# Tuning an antibody Fv against a Flavobacterium protein

The target was a nucleotidyltransferase domain-containing protein from Flavobacterium sp.

Target sequence: MYTIKKLHTHIQNFLSELEVNNFVISRVVLFGSYAKGGVHENSDIDLAIWLKNYTDQQQDFLSKISAKFYPINAKFYDANETEEEDPFVGIIEQTGKELPIENIKKTTLWT

Starting heavy chain (HC) and light chain (LC), each numbered sequentially: VH: EVQLVESGGGLVQPGKSLKLSCEASGFTFSKFGMHWVRQAPGRGLESVAYISKDGSYTKYADAVKGRFTVSRDNAKNLLFLQMNILKSEDTAMYYCARGLHTLAYWGQGTMVTVSS VL: DIQMTQSPSSLPASLGDRVTINCQASQDLQKELNWYQQKPGKAPKLLIYYADYLYDGVPSRFSGSGSGRDSSFTISSLESEDIGSYYCQQSLGTLFTFGPGTKLEIK

Here is the predicted structure of the unmutated complex.
């Protein structure tokens, strides 16, 4: 189970790795138990991430990056798309917490 | 209402070619990647090919690489599968499907039988 | 690429039973795993996505769990309409891979 400070730091490190690999992050939503409550010892950190330079061919590479950041589970979406491709996005938006990208690079609480 | 309708299946001899089509309606076709998935009689599901929304990226199962080509015509809302050098193990129901992380929308399938 | 296995391949069960189907992947999927039901002569239907979320309209007796390489699918109390084949599917990349399937039958 991650404390709020450790949660912030781990997410920051992951998003920085995406930026080092030239991904342009538009939007990040935290969902699952860390957003709704009910966090326990083995809870995953569920993130939905919209990229401005998303392409389908990059999914395999993005999966390898996120695998280095256990227990982060990340879903990636095209920030330029105006229609929802994945029906799960509605649930993410209803239950998740938008993370302000500028605050991710600070030790600021997101809650 | 998302609809996907496959056509072009039939009986064909080994070594010959066949082209499948999938007509899409009820959504903006050019904004979605598309999949071909097959199922041999009495067997499980097997992914065949993927094509990105603008057609610039494709990926194939090892069993069909070099023999099958997926393509799309976004102006006509059509997805295609060109199947060359057909083998008996290509005998299957062929489905088109839409999805990014899930396959929530499937066609009814078109049957391809490769037999002498 | 990603190899998927399922166990059991065939599952005879009685109405009202709790049934569990297991799925294993050759690499870490995180939570990028879906479950499908297929009736004979029909296209597959999505039941569970992102390892443990129910698709719209799916009865609450269905559930999924797991992360990484090991996942499971459970029907809490089997009903006659649940007969069919069940497939897990990885969704990490653009070309998906399905498990070999589990045929669920009334014994």
């Amino acid at each position: 189970m991650y404390t709020i400070k450790k949660l912030h730091t781990h997410i920051q490190n992951f998003l920085s790795e995406l930026e080092v690999n030239n991904f342009v992050i538009s939007r990040v939503v935290l969902f699952g138990s860390y957003a709704k409550g009910g966090v326990h010892e083995n809870s995953d950190i569920d993130l939905a991430i919209w990229l401005k330079n998303y392409t389908d061919q990059q999914q395999d590479f993005l999966s390898k990056i996120s695998a280095k950041f256990y227990p982060i589970n990340a879903k990636f979406y095209d920030a330029n798309e105006t229609e929802e491709e994945d029906p799960f996005v509605g649930i993410i938006e209803q239950t998740g917490k938008e993370l302000p990208i500028e605050n991710i690079k600070k030790t600021t609480l997101w809650t | 209402e998302v609809q996907l309708v496959e056509s072009g299946g039939g009986l064909v001899q080994p070594g010959k070619s066949l082209k499948l089509s999938c007509e899409a309606s009820g959504f903006t076709f050019s904004k979605f990647g598309m999949h071909w998935v097959r199922q041999a009689p009495g067997r499980g599901l097997e992914s065949v090919a993927y094509i990105s929304k603008d057609g610039s990226y494709t990926k194939y199962a090892d069993a069909v690489k070099g023999r099958f080509t997926v393509s799309r015509d976004n102006a006509k809302n059509l997805l295609f599968l060109q199947m060359n050098i057909l083998k008996s193990e290509d005998t299957a129901m062929y489905y088109c499907a839409r999805g990014l992380h899930t396959l929530a929308y499937w066609g009814q399938g078109t049957m391809v039988t490769v037999s002498s | 690429d990603i190899q998927m296995t399922q166990s059991p391949s065939s599952l005879p069960a009685s109405l009202g039973d709790r049934v569990t189907i297991n799925c294993q992947a050759s690499q870490d999927l995180q939570k990028e795993l879906n479950w499908y039901q297929q009736k004979p002569g029909k296209a597959p239907k999505l039941l569970i996505y992102y390892a443990d979320y129910l698709y719209d309209g799916v009865p609450s007796r269905f559930s999924g769990s797991g992360s990484g390489r090991d996942s499971s699918f459970t029907i809490s109390s089997l009903e006659s309409e649940d007969i069919g084949s069940y497939y897990c599917q990885q969704s990490l990349g653009t070309l998906f891979t399905f498990g070999p399937g589990t045929k669920l039958e009334i014994k």

Every structure and binding verdict here came from a computed prediction of the interface, not from a measurement.

## Mutant 1: HC Thr28, HC Phe32 and LC Tyr53

With asparagine in place of HC Thr28, tryptophan in place of HC Phe32 and aspartate in place of LC Tyr53, predicted affinity decreased sharply. Originally, the threonine hydrogen-bonded to target Glu83, the phenylalanine lay against target Glu84 and Glu85, and the tyrosine covered target Phe88 and Ile91.

The model could not place this mutant reliably, so no single change could be blamed. The starting design remained the reference, the best design so far.

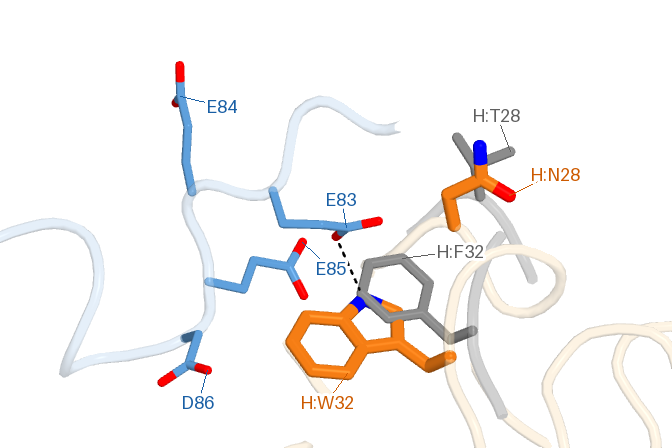
Tryptophan in place of HC Phe32 and asparagine in place of HC Thr28, with old side chains gray, new ones orange and target Glu83 to Asp86 blue. Each close-up shows one of several predicted models, with close polar atoms joined by dashes; the discussion ignores those that don't recur across predictions.

## Mutant 2: LC Thr94

Alanine in place of LC Thr94 left predicted affinity about the same. Threonine had rested against target Gln59, whereas alanine hydrogen-bonded through its backbone to target Asp60. One contact may have offset the other, and the change was not kept.

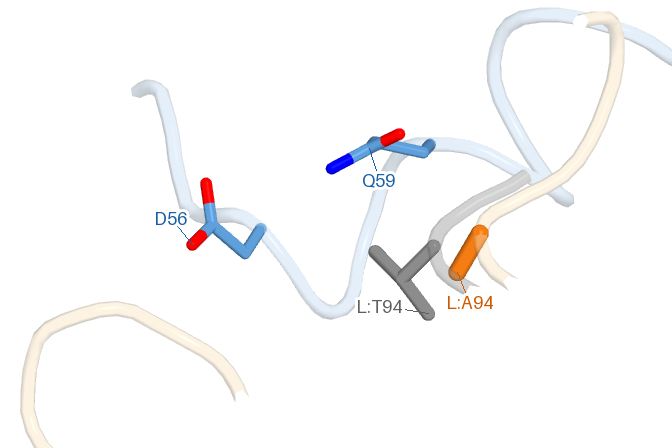
Alanine in place of LC Thr94, near target Asp56 and Gln59.

## Mutant 3: HC Tyr50, LC Gly93 and LC Phe96

Phenylalanine in place of HC Tyr50, leucine in place of LC Gly93 and tyrosine in place of LC Phe96 made the antibody far more likely to bind, by the model. HC Phe50 stayed against target Asp56 without the old hydrogen bond. LC Leu93 packed against target Asp60, which glycine had only grazed, and LC Tyr96 brushed target Gln59, where phenylalanine had made no lasting contact.

Nearby, the LC Ser91 backbone gained a hydrogen bond to target Gln59. A closer fit along this target helix may explain the gain, though no change was tested alone. All three entered the reference.

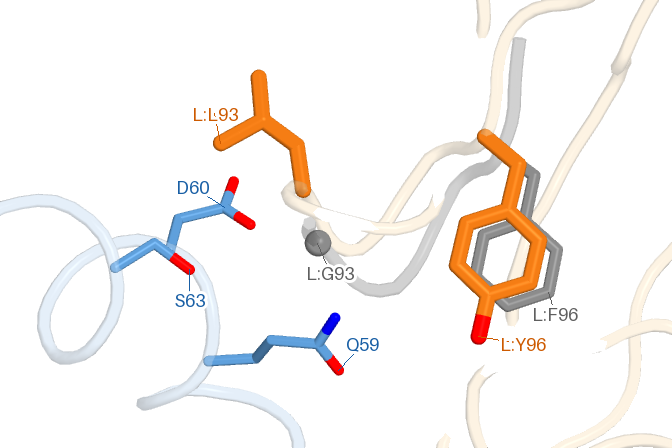
Leucine in place of LC Gly93 and tyrosine in place of LC Phe96, beside target Gln59, Asp60 and Ser63.

## Mutant 4: HC Leu100

With proline in place of HC Leu100, predicted affinity increased. Leucine had leaned on target Tyr77, while proline only skimmed target Glu84, but neighbouring HC His101 gained a hydrogen bond to target Lys75. Proline restricts the backbone and may have held the loop in a shape that suited the histidine. This mutant became the reference.

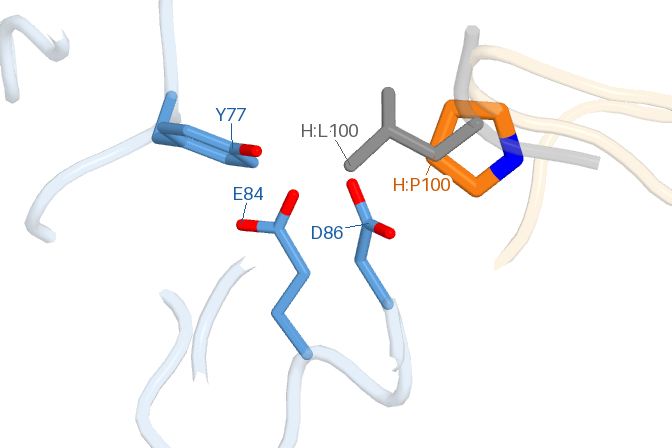
Proline in place of HC Leu100, with target Tyr77, Glu84 and Asp86.

## Mutant 5: LC Glu32

Aspartate in place of LC Glu32 made binding much less likely, by the model. Both acids formed a salt bridge with target Lys75, but LC Gln30 lost its hydrogen bond to the backbone of target Ala74. Aspartate is one carbon shorter, so reaching the lysine may have pulled the loop out of position. Glutamate stayed.

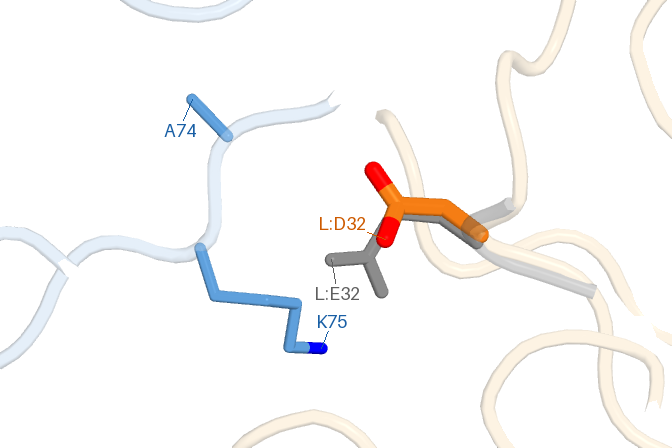
Aspartate in place of LC Glu32, beside target Ala74 and Lys75.

## Mutant 6: HC Phe32, HC Tyr57 and LC Tyr53

This mutant carried lysine in place of HC Phe32, leucine in place of HC Tyr57 and lysine in place of LC Tyr53. Predicted affinity decreased steeply. HC Lys32, like the phenylalanine in the reference, made only glancing contact, and HC Leu57 preserved the packing against target Asp56 and Gln57.

LC Lys53 kept target Phe88 but lost target Ile91, and HC His101 no longer packed against target Lys75. Those losses may have outweighed new polar contacts elsewhere. None of the changes was kept.

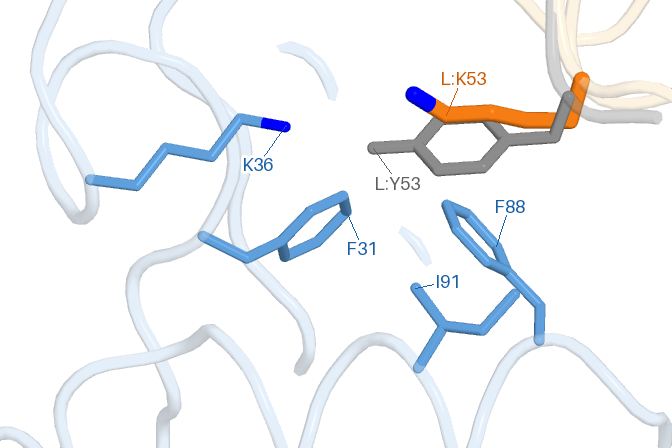
Lysine in place of LC Tyr53, among target Phe31, Lys36, Phe88 and Ile91.

## Mutant 7: HC Gly33

Serine in place of HC Gly33 increased predicted affinity. Glycine had no stable contact, and serine only just reached target Asp56, so the benefit was probably indirect.

Contacts with the target's acidic loop shifted. HC Lys31 gained a salt bridge to target Glu84, HC Phe32 settled against the same residue, and HC Pro100 met target Glu85, while salt bridges to target Glu81 and Glu85 disappeared. The serine joined the reference.

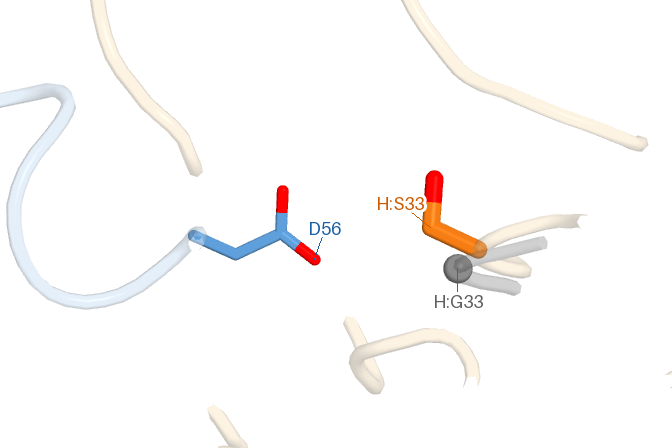
Serine in place of HC Gly33, near target Asp56.

## Mutant 8: LC Glu32

With tyrosine in place of LC Glu32, the antibody was far less likely to bind, by the model. Tyrosine still lay against target Lys75 and hydrogen-bonded to the backbone of target Ala74 and Lys75, but the salt bridge was gone. Neutral hydrogen bonds apparently could not replace that charge pair, although several HC contacts with the acidic loop were also lost. The reference stood.

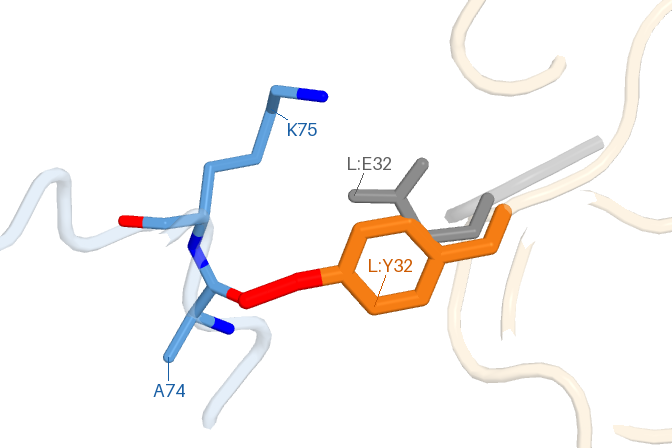
Tyrosine in place of LC Glu32, beside target Ala74 and Lys75.

## Mutant 9: LC Ser91

Threonine in place of LC Ser91 made no appreciable difference to predicted affinity. Both residues hydrogen-bonded to target Gln59 through the backbone, which may be why an extra methyl group mattered little. Serine was retained.

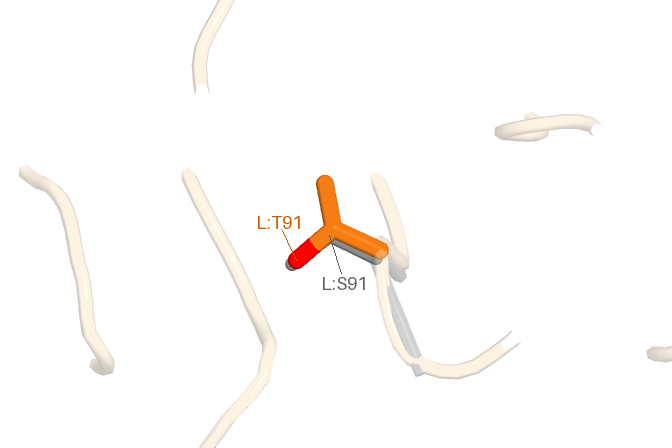
Threonine in place of LC Ser91, with no target residue close enough to be drawn.

## Mutant 10: LC Asp28

Glycine in place of LC Asp28 left the antibody about as likely to bind, by the model. Neither residue touched the target consistently, which suggested that the acid contributed little. The change was set aside.

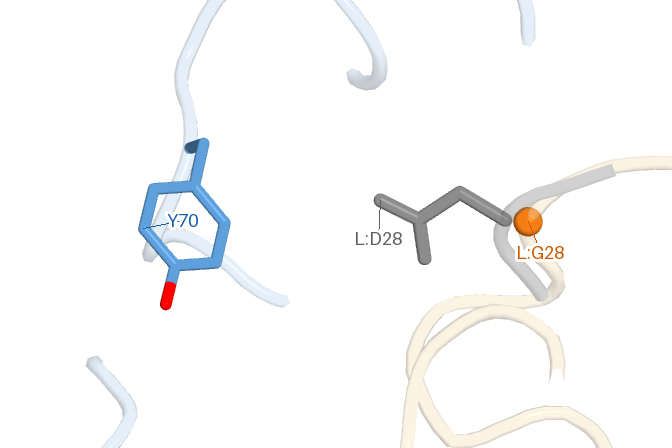
Glycine in place of LC Asp28, shown with target Tyr70.

## Mutant 11: LC Leu92

With arginine in place of LC Leu92, predicted affinity held roughly steady. Arginine preserved leucine's backbone hydrogen bond to target Gln59 and its packing against target Ser63, and added hydrogen bonds to target Ser63 and Ser66. The cost of ordering a long, charged side chain and stripping its water may have cancelled those gains. Leucine stayed.

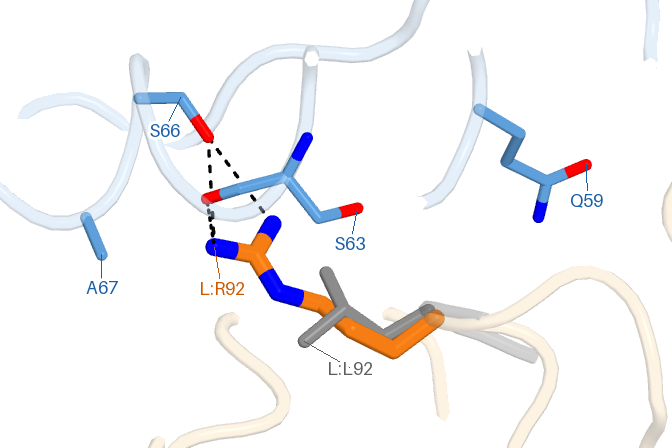
Arginine in place of LC Leu92, alongside target Gln59, Ser63, Ser66 and Ala67.

## Mutant 12: LC Tyr49, LC Tyr50 and LC Leu93

Alanine in place of LC Tyr49, lysine in place of LC Tyr50 and isoleucine in place of LC Leu93 together decreased predicted affinity greatly. Alanine still touched target Phe88. Lysine kept target Phe31 and Phe88 but lost the tyrosine's hydrogen bond to target Asp46 and its packing against target Lys75. Isoleucine stayed on target Asp60 but lost the backbone hydrogen bond to target Gln59.

Removing aromatic rings from a hydrophobic patch was a plausible cause, but the three effects could not be separated. The reference was unchanged.

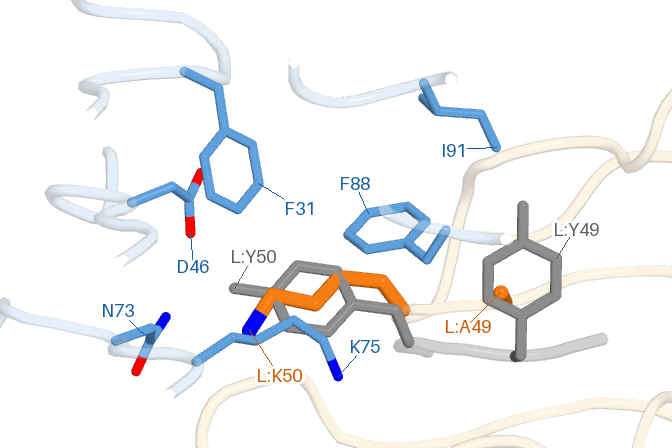
Lysine in place of LC Tyr50 and alanine in place of LC Tyr49, with target Phe31, Asp46, Lys75 and Phe88 among the residues drawn.

## Mutant 13: LC Tyr53

Tested alone, lysine in place of LC Tyr53 made binding less likely, by the model. Tyrosine had spanned target Phe88 and Ile91, while lysine reached only the phenylalanine. A broad ring probably covered this hydrophobic pair better than a narrow, charged chain. Some HC contacts with target Glu84 and Glu85 also went, and tyrosine was kept.

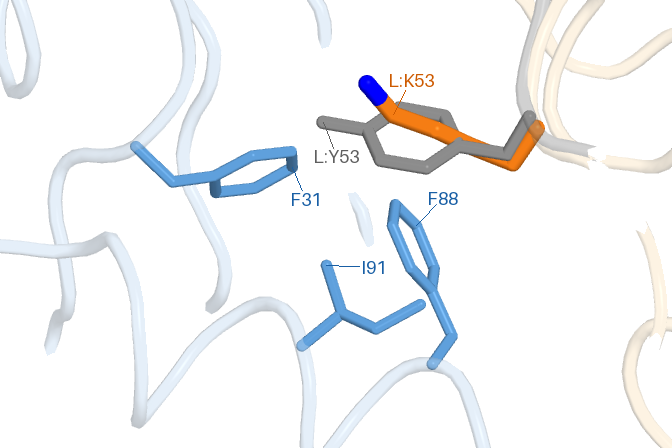
Lysine in place of LC Tyr53, near target Phe31, Phe88 and Ile91.

## Mutant 14: HC Lys59, LC Glu32 and LC Thr94

The changes were threonine in place of HC Lys59, valine in place of LC Glu32 and glutamate in place of LC Thr94. Predicted affinity decreased by a wide margin. The first removed a salt bridge to target Asp60, and the second removed one to target Lys75.

LC Glu94 lay against target Gln59, gave up threonine's hydrogen bonds to target Asp56 and Asp60, and brought a like charge close to the latter. Each change plausibly worsened the charge match, and none was carried forward.

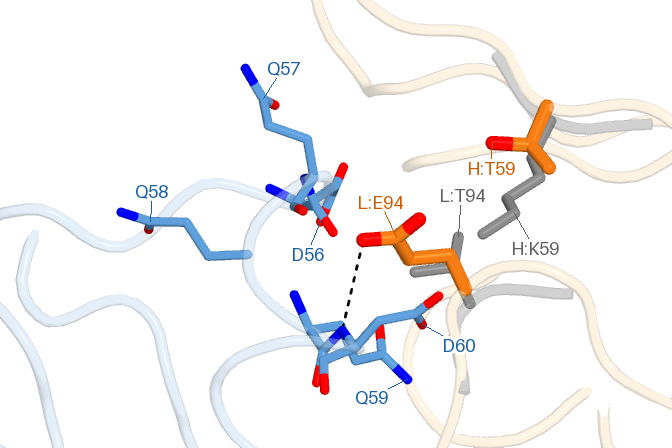
Glutamate in place of LC Thr94 and threonine in place of HC Lys59, along target Asp56 to Asp60.

## Mutant 15: HC His101

Aspartate in place of HC His101 left the antibody much less likely to bind, by the model. Histidine had hydrogen-bonded to target Lys75 and Glu81 while nestling against target Lys75, Tyr77 and Asp86. Aspartate formed a salt bridge with that lysine but sat close to the negative charge of target Asp86. Repulsion and lost packing probably outweighed the new pair, and histidine stayed.

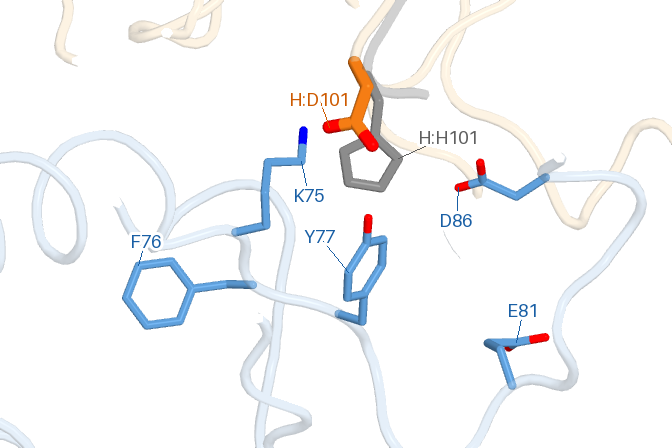
Aspartate in place of HC His101, among target Lys75, Phe76, Tyr77, Glu81 and Asp86.

## What this target wanted

The best design was mutant 7, with predicted affinity far above the start. Its new residues were HC Ser33, HC Phe50, HC Pro100, LC Leu93 and LC Tyr96.

Final sequences: VH: EVQLVESGGGLVQPGKSLKLSCEASGFTFSKFSMHWVRQAPGRGLESVAFISKDGSYTKYADAVKGRFTVSRDNAKNLLFLQMNILKSEDTAMYYCARGPHTLAYWGQGTMVTVSS VL: DIQMTQSPSSLPASLGDRVTINCQASQDLQKELNWYQQKPGKAPKLLIYYADYLYDGVPSRFSGSGSGRDSSFTISSLESEDIGSYYCQQSLLTLYTFGPGTKLEIK

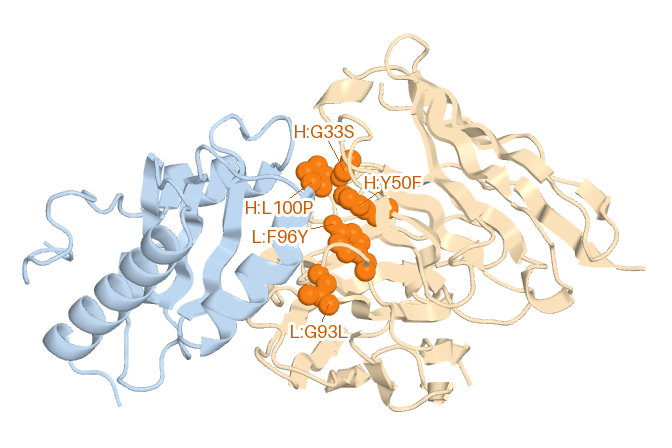
The final complex, with the target pale blue, the antibody pale orange and side chains that differ from the start as orange spheres.

Around target Lys75, the predictions favored glutamate at LC 32, apparently for both charge and reach, and histidine at HC 101, with proline just before it. Over target Phe31, Phe88 and Ile91, they favored tyrosines at LC 49, 50 and 53, though only the last was tested alone.

Along the target's Asp56 to Ser63 stretch, the preferred design combined aromatic rings at HC 50 and 57, a positive charge at HC 59, leucine at LC 93, tyrosine at LC 96 and backbone hydrogen bonds from LC 91 to 94. Serine was favored over glycine at HC 33, beside the HC Lys31 and Phe32 contacts with the acidic loop. LC 28, 91, 92 and 94 each tolerated a single change without benefit.

The predictions argued against shortening or neutralizing LC Glu32, putting charge on the hydrophobic patch, and placing an acid beside target Asp86 or, less certainly, target Asp60.